Redesigning a minibinder for a Maf family protein

The surface this binder covered, on a Maf family protein from Cysteiniphilum, had a long exposed strand edge, a largely hydrophobic helical face beside it, and a patch of loops carrying both positive and negative charges. The binder, 73 residues long, laid its first strand along that edge, its helix across the hydrophobic face and its N-terminus among the loops.

The target sequence: MTKAHTKDRAFSQLQSFSGQCVKFMTSLYLVDTESHHEFIDHAQFNVHFRDLSAQEILNYLAQEDVLNCAGSFKVEGLGISLFERLEGDDFNSLIGLPLIMLNNALINHFNINPLNSF

The starting binder: EIRPESLAFLVDQLRSLLQRTKLRDFRIRVQTIIFVYDDDDGELRQVGKQSADLRISTGDNRLVVTVTRVSAQ

A model of the two together, with the target as the first chain:
Amino acid sequence: MTKAHTKDRAFSQLQSFSGQCVKFMTSLYLVDTESHHEFIDHAQFNVHFRDLSAQEILNYLAQEDVLNCAGSFKVEGLGISLFERLEGDDFNSLIGLPLIMLNNALINHFNINPLNSF
Amino acid sequence: EIRPESLAFLVDQLRSLLQRTKLRDFRIRVQTIIFVYDDDDGELRQVGKQSADLRISTGDNRLVVTVTRVSAQ
């Protein structure tokens, strides 16, 4: 879904998520630029939205500027109140960077362990 | 979902995580596709797409994490 350019579009999108499971499929591509060794992986993260009334959606949109956010919400603010539950390995994937997957790749694939790299 | 300020927080976490490593330079691409299940025909419907490109590099014995591109659809 693209950025909503008006509150009308954002309202319609959030209304369509009401009571639904919205699935985020995140892929990670990581390459060591000197050796050209690369790593690719993906993970699913599911957002289970509450049943939301029209008034609740309007109130949310009045409090947060989300017209530039894909999906018309942001999880790191008031948006957590839109969700009934989250399902996945890493909340950071939902924000935009799968830090656990990245760390696992560094440790297991590239032999770089931040806990041992003093 | 990917916002510059949210990504900046994650970049700071990544920098802190990696600041103690003997680092190699990396390029990172993250792409997220967002789906909703369509009850009418039993298929997942794509409702959004986001991507970010980052680079991890070392200069003057300092770790630098740079966001080089962000897009959302």

All the structures and outcomes described here were computed, with each design judged at its predicted interface, and none was measured.

The first design, Glu1→Pro/Val36→Gln, left the binder with stronger predicted binding than the start. Pro1, at the tip of the N-terminal loop, kept the glutamate's contacts with the target's Ala70 and Phe73 and added Phe24, a nonpolar setting that suits a proline ring. On the binder's first strand, Val36 had rested against the target's Phe17 and Gln20. Gln36 kept Phe17 and hydrogen-bonded to both the side chain and backbone of Ser16. Either substitution could have supplied the gain, and both went into the running best.

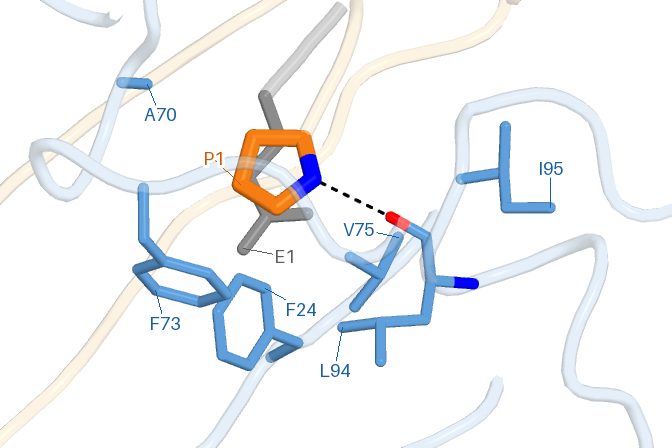
Glu1→Pro near the target's Phe24, Ala70 and Phe73, with the old side chain in gray, the new one in orange and target residues in blue. Each close-up shows one of several predicted models, with close polar atoms joined by dashes; the text goes by what most predictions agree on, which may be fewer bonds.

Next came Arg3→Trp/Ile33→Phe, with no net effect on predicted binding. In the N-terminal loop, Arg3 had touched the target's Cys69 and formed a salt bridge with Glu76, but it also brought its positive charge close to Lys74. Tryptophan gave up both attraction and repulsion and found no lasting contact. Strand position 33 held the target's Met25 through the backbone, as it still did with phenylalanine. Neither substitution was kept.

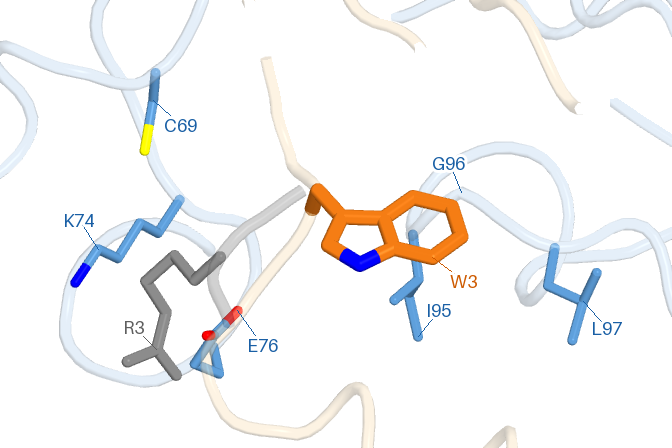
Arg3→Trp, with the target's Cys69, Lys74 and Glu76.

Predicted binding after Arg3→Ser was better than that of the running best. Serine lost the Cys69 contact and the salt bridge but still lay against the target's Lys74, now without a competing positive charge. Relief of that repulsion, with some contact preserved, may have outweighed the losses. Ser3 was carried forward.

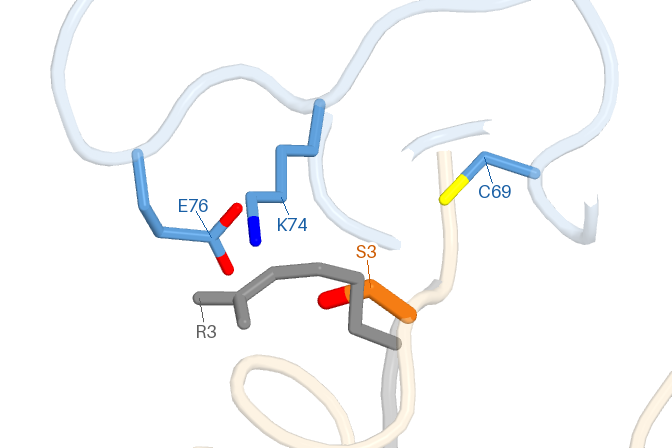
Arg3→Ser beside the target's Cys69, Lys74 and Glu76.

Leu10→Phe/Lys49→Met left an equally good binder in the prediction. Leu10, on the binder's helix, sat against the target's Asn92, Ile95, Gly96, Leu97 and Leu99. Phenylalanine stayed with Ile95, Gly96 and Leu97, so the larger hydrophobic group covered no new ground. Position 49, on the second strand, only grazed the target's Ala70 with either side chain. The pair was set aside.

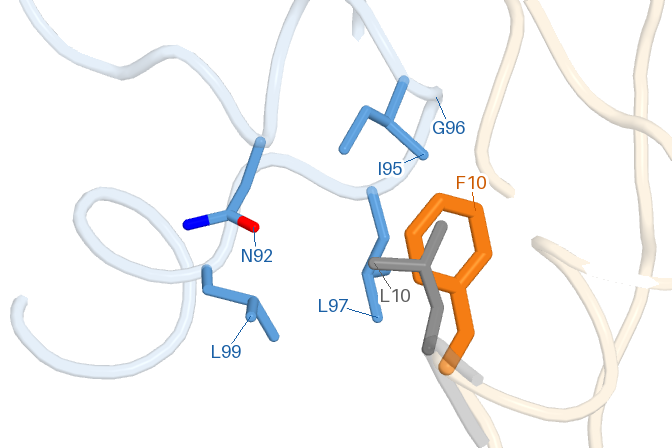
Leu10→Phe among the target's Asn92, Ile95, Gly96, Leu97 and Leu99.

The binder was then changed by Lys49→Ala alone, and predicted binding hardly moved. Alanine was as marginal a neighbor of the target's Ala70 as lysine had been, suggesting that the interface made little use of this side chain's length or charge. Lys49 stayed.

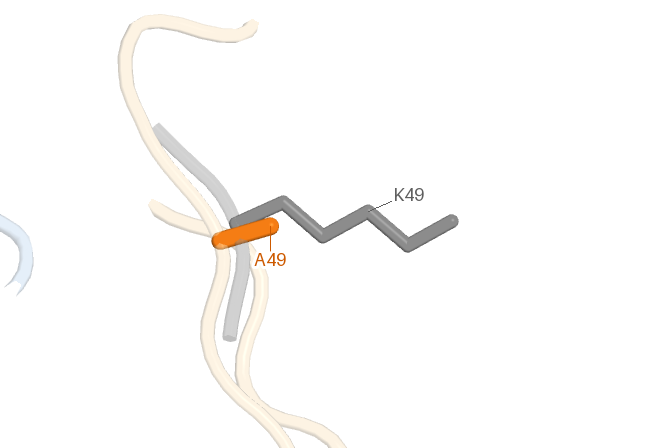
Lys49→Ala, with no target residue close enough to be drawn.

With Ser3→Asn, modelled binding was on par with the running best. Asparagine kept the contact with the target's Lys74, reached Cys69 and hydrogen-bonded to Glu76. A neutral amide is a reasonable fit between opposite charges, but the added contacts brought no clear advantage, and serine remained.

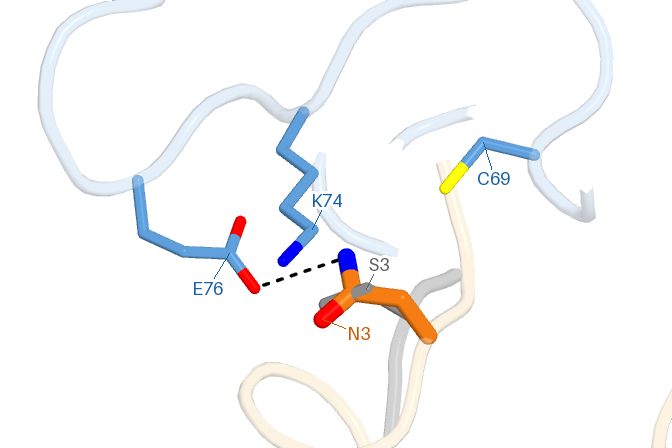
Ser3→Asn, with the target's Cys69, Lys74 and Glu76.

Leu44→Trp also left predicted binding about where it was. Both residues, on the binder's second strand, leaned on the target's Lys23. The larger ring found no further partner, while the binder's Tyr37 lost its own contact with that lysine. The substitution was dropped.

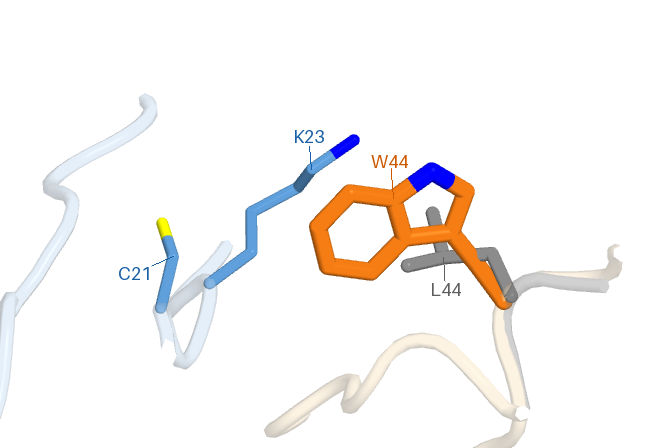
Leu44→Trp near the target's Cys21 and Lys23.

The following design carried Phe26→Gln/Ile33→Val, and predicted binding was severely impaired. Phe26, near the start of the binder's first strand, had nestled among the target's Leu30, Val31, Asp32, Leu106, Phe110 and Ile112. The variant could not be placed on the target with confidence, so its contacts were unknown. Putting a polar amide in that mostly hydrophobic pocket seemed the likelier cause, since position 33 had bonded only through its backbone, but the substitutions were not separated. Both were discarded.

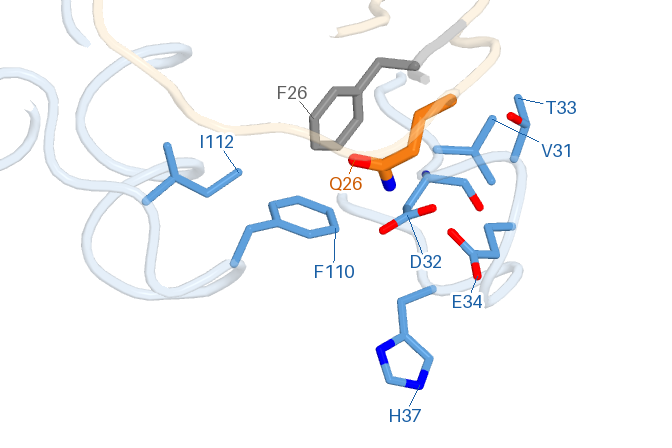
Phe26→Gln, with the variant laid onto the earlier design's pose, near the target's Val31, Asp32, Phe110 and Ile112.

Computed binding after Ile34→Asp was far worse than that of the running best. From the binder's first strand, Ile34 had packed against the target's Phe24 and Ala70. Aspartate still touched Phe24 but lost Ala70. The damage probably came from holding a carboxylate against a nonpolar surface, where it gives up water and receives little in return. Aspartate is also a poor strand former. Ile34 was retained.

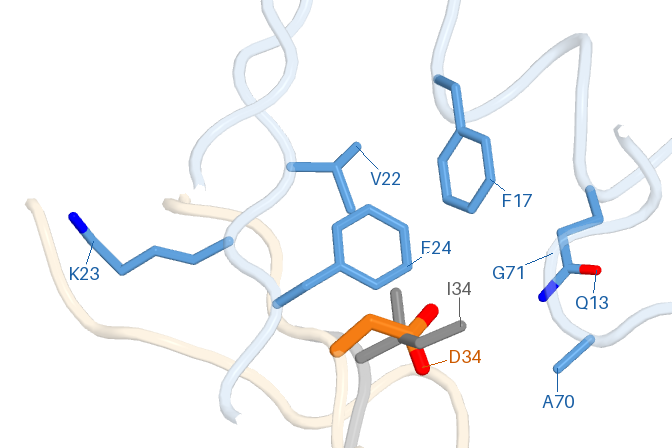
Ile34→Asp, with the target's Phe17, Phe24 and Ala70 among the surrounding residues.

Phe9→Tyr gave a binder of about the same predicted strength. Phe9, on the helix, had no persistent contact with the target, whereas tyrosine hydrogen-bonded to Asn92 and touched Ile95. A bond at the rim of an interface competes with water, which may explain why it added so little. The running best was unchanged.

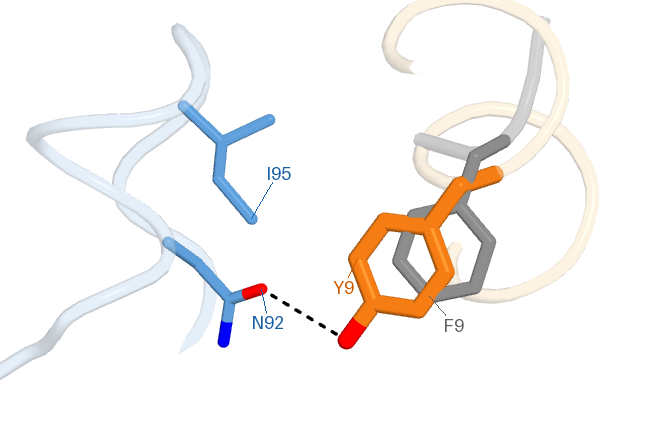
Phe9→Tyr next to the target's Asn92 and Ile95.

The binder next received Ser3→Ala, with no net effect on modelled binding. Alanine lay against the target's Lys74 just as serine had. The hydroxyl therefore appeared dispensable, and being compact and uncharged seemed enough at this position. Serine was kept.

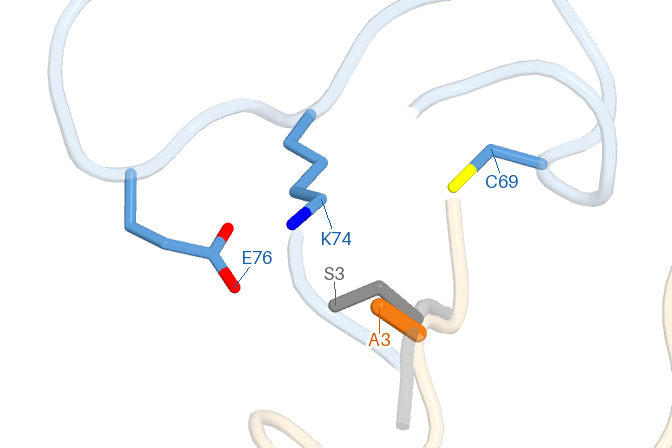
Ser3→Ala, with the target's Cys69, Lys74 and Glu76.

After Arg27→Lys/Lys49→Gln, predicted binding was level with the running best. Lys27 preserved the first strand's backbone pairing with the target's Val31 and its contact with Thr33, and added some packing on Val31. Gln49 only brushed Ala70, like the other residues tried there. A swap that conserved charge and another at the periphery changed little, and neither was adopted.

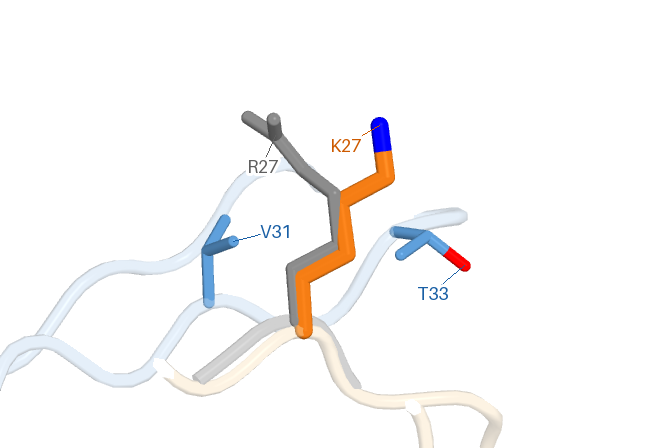
Arg27→Lys beside the target's Val31 and Thr33.

Ile2→Phe made for a stronger predicted binder. In the N-terminal loop, Ile2 had formed a backbone hydrogen bond with the target's Ile95 and rested on Gly96. Phenylalanine kept both and packed against Ile95 too, while the binder's Gln50 gained a hydrogen bond to the Ile95 backbone. Glycine leaves the main chain exposed, and a flat ring may have covered this stretch better than a branched side chain. Phe2 joined the running best.

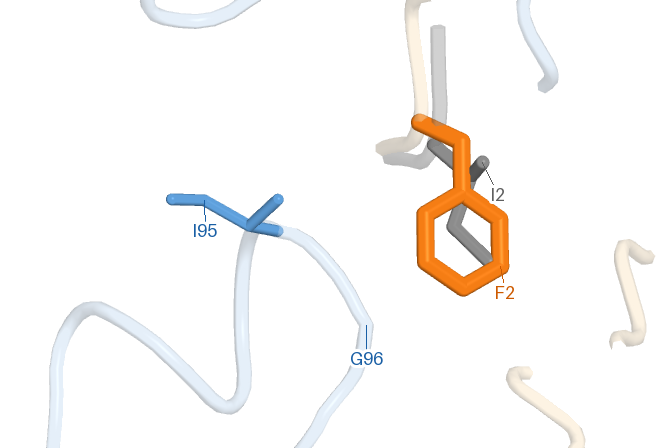
Ile2→Phe against the target's Ile95 and Gly96.

The binder was then changed by Arg20→Gly/Gly59→Arg, and what followed was enhanced predicted binding. Arg20, in the loop after the helix, had touched the target's Phe118, whereas glycine only skimmed Ser117. Position 59, on the second strand, had no regular target contact before or after. Nearby, the binder's Leu23 picked up Ile112 and its Asp25 gained a hydrogen bond to Thr33, but its Arg24 lost a salt bridge with Asp32. These contacts did not clearly explain the gain, although glycine may have let the loop settle differently. Both substitutions were carried forward.

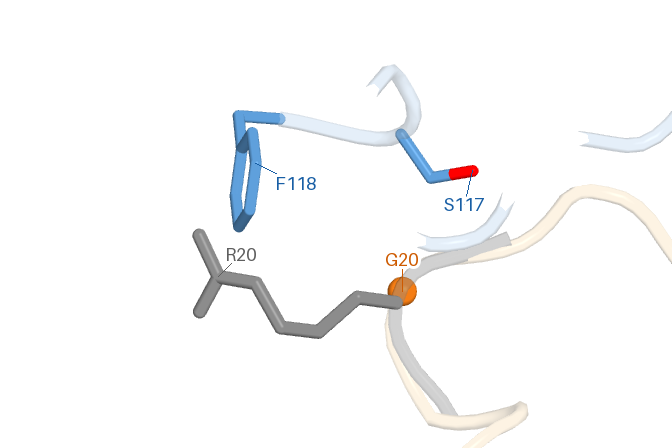
Arg20→Gly near the target's Ser117 and Phe118.

Predicted binding after Leu10→Phe/Thr32→Ser matched that of the running best. This time Phe10 touched the same target residues as leucine: Asn92, Ile95, Leu97 and Leu99. On the first strand, Ser32 kept threonine's hydrogen bond to the target's Thr26 and packed there instead of on Phe24. Each residue preserved the basic chemistry of the one it replaced, and neither was taken up.

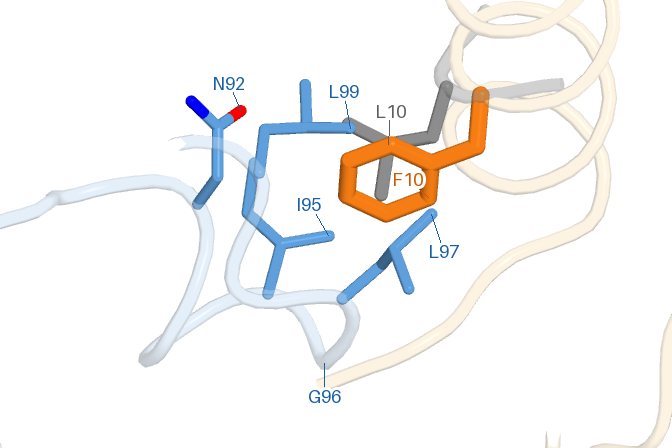
Leu10→Phe, with the target's Asn92, Ile95, Leu97 and Leu99.

Glu5→Lys/Leu14→Arg, both on the helix, left a much weaker predicted binder. Glu5 had been near the like charge of the target's Glu76, and lysine removed that repulsion without making a stable contact. Leu14 had packed on the target's Leu99 and Leu102, while arginine held only Leu99. The binder's Phe2 also lost its backbone bond to Ile95, and its Ser3 came away from Lys74 and Glu76. A charge on the hydrophobic face was a plausible cause, but Lys5 could also have unsettled the N-terminus. The pair was rejected.

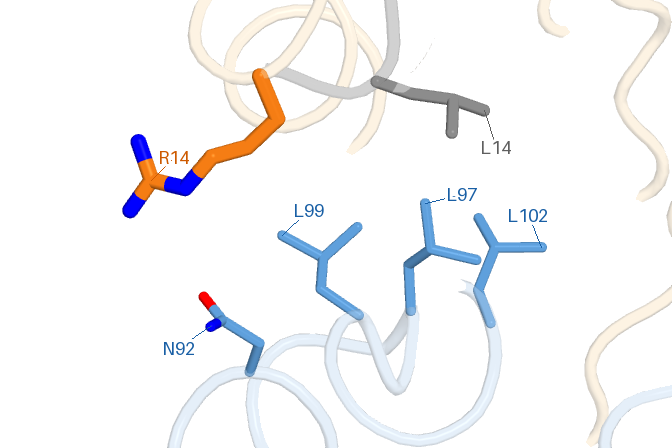
Leu14→Arg among the target's Asn92, Leu97, Leu99 and Leu102.

With Phe2→Lys, the predicted result was impaired binding. Lysine still touched the target's Gly96 but lost both the packing and the backbone hydrogen bond with Ile95, and the neighboring Ser3 again let go of Lys74 and Glu76. A flexible, charged side chain apparently anchored the loop less well than a hydrophobic one. Phe2 stayed.

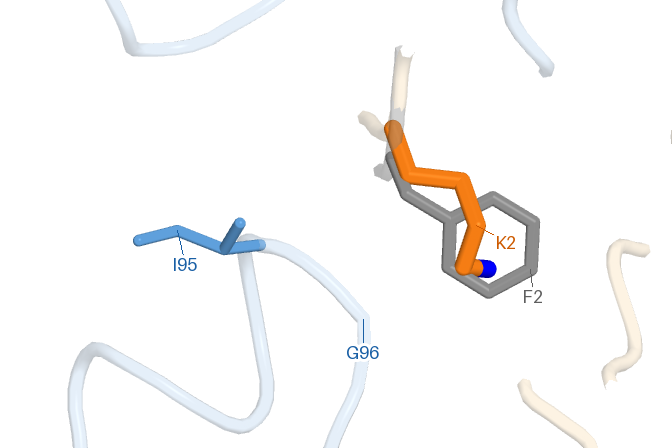
Phe2→Lys at the target's Ile95 and Gly96.

Modelled binding after Ile33→Arg was comparable to that of the running best. The backbone pairing with the target's Met25 survived, and neither side chain added a contact. Side chains alternate between the faces of a strand, which may be why a charge was tolerated here but costly next door at position 34. Isoleucine remained.

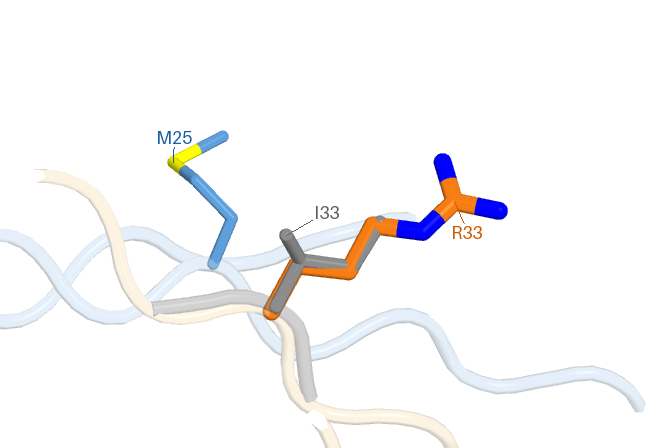
Ile33→Arg beside the target's Met25.

Ser3→Arg left a weaker predicted binder. Serine had been touching the target's Lys74 and, in this background, hydrogen-bonding to Glu76. Arginine reached Cys69 and the backbone of Asp65, but it lost Glu76 and again placed a positive charge beside Lys74. This supported the earlier inference that the repulsion cost more than the extra reach returned, and Ser3 was kept.

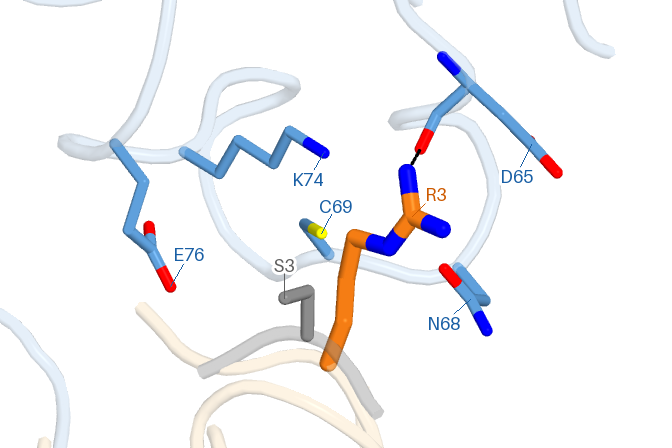
Ser3→Arg, with the target's Asp65, Cys69, Lys74 and Glu76.

The best design overall was the one that emerged from Arg20→Gly/Gly59→Arg, carrying Glu1→Pro/Ile2→Phe/Arg3→Ser/Arg20→Gly/Val36→Gln/Gly59→Arg in all. Its predicted binding was far better than that of the start, and its interface was modelled with confidence.

The final binder: PFSPESLAFLVDQLRSLLQGTKLRDFRIRVQTIIFQYDDDDGELRQVGKQSADLRISTRDNRLVVTVTRVSAQ

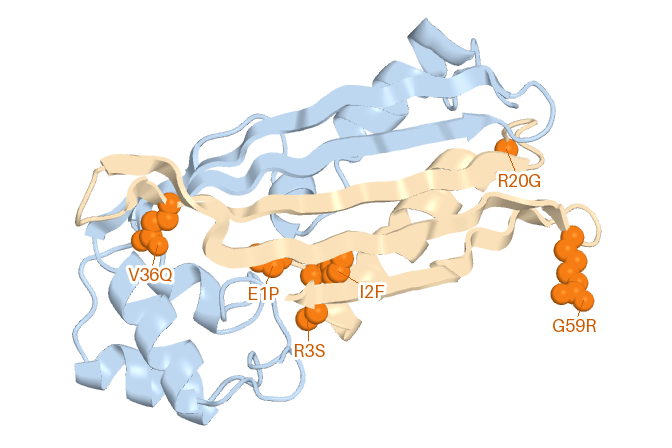
The whole final complex, with the target in pale blue, the binder in pale orange and the side chains that differ from the start as orange spheres.

For this target, the predictions favored a binder strand, residues 25 to 35, paired backbone to backbone with the target's edge from Thr33 to Lys23. They favored hydrophobic side chains along it at position 34, against the target's Phe24 and Ala70, and probably at position 26, near Phe110. On the helix, the binder's Leu10 and Leu14 covered the target's Leu97, Leu99 and Leu102, with phenylalanine apparently acceptable at position 10. At the N-terminus, the preference was for an aromatic ring at position 2 over the target's Ile95 and Gly96, and a compact, neutral residue at position 3 beside Lys74. Pro1 with Gln36, and Gly20 with Arg59, were supported only as pairs.

The predictions argued against aspartate at binder position 34 and positive charge at positions 2 and 3, and less directly against a polar residue at 26 or a charge at 14. The substitutions tried at positions 9, 27, 32, 44 and 49, and arginine at 33, made little predicted difference, even when they added contacts.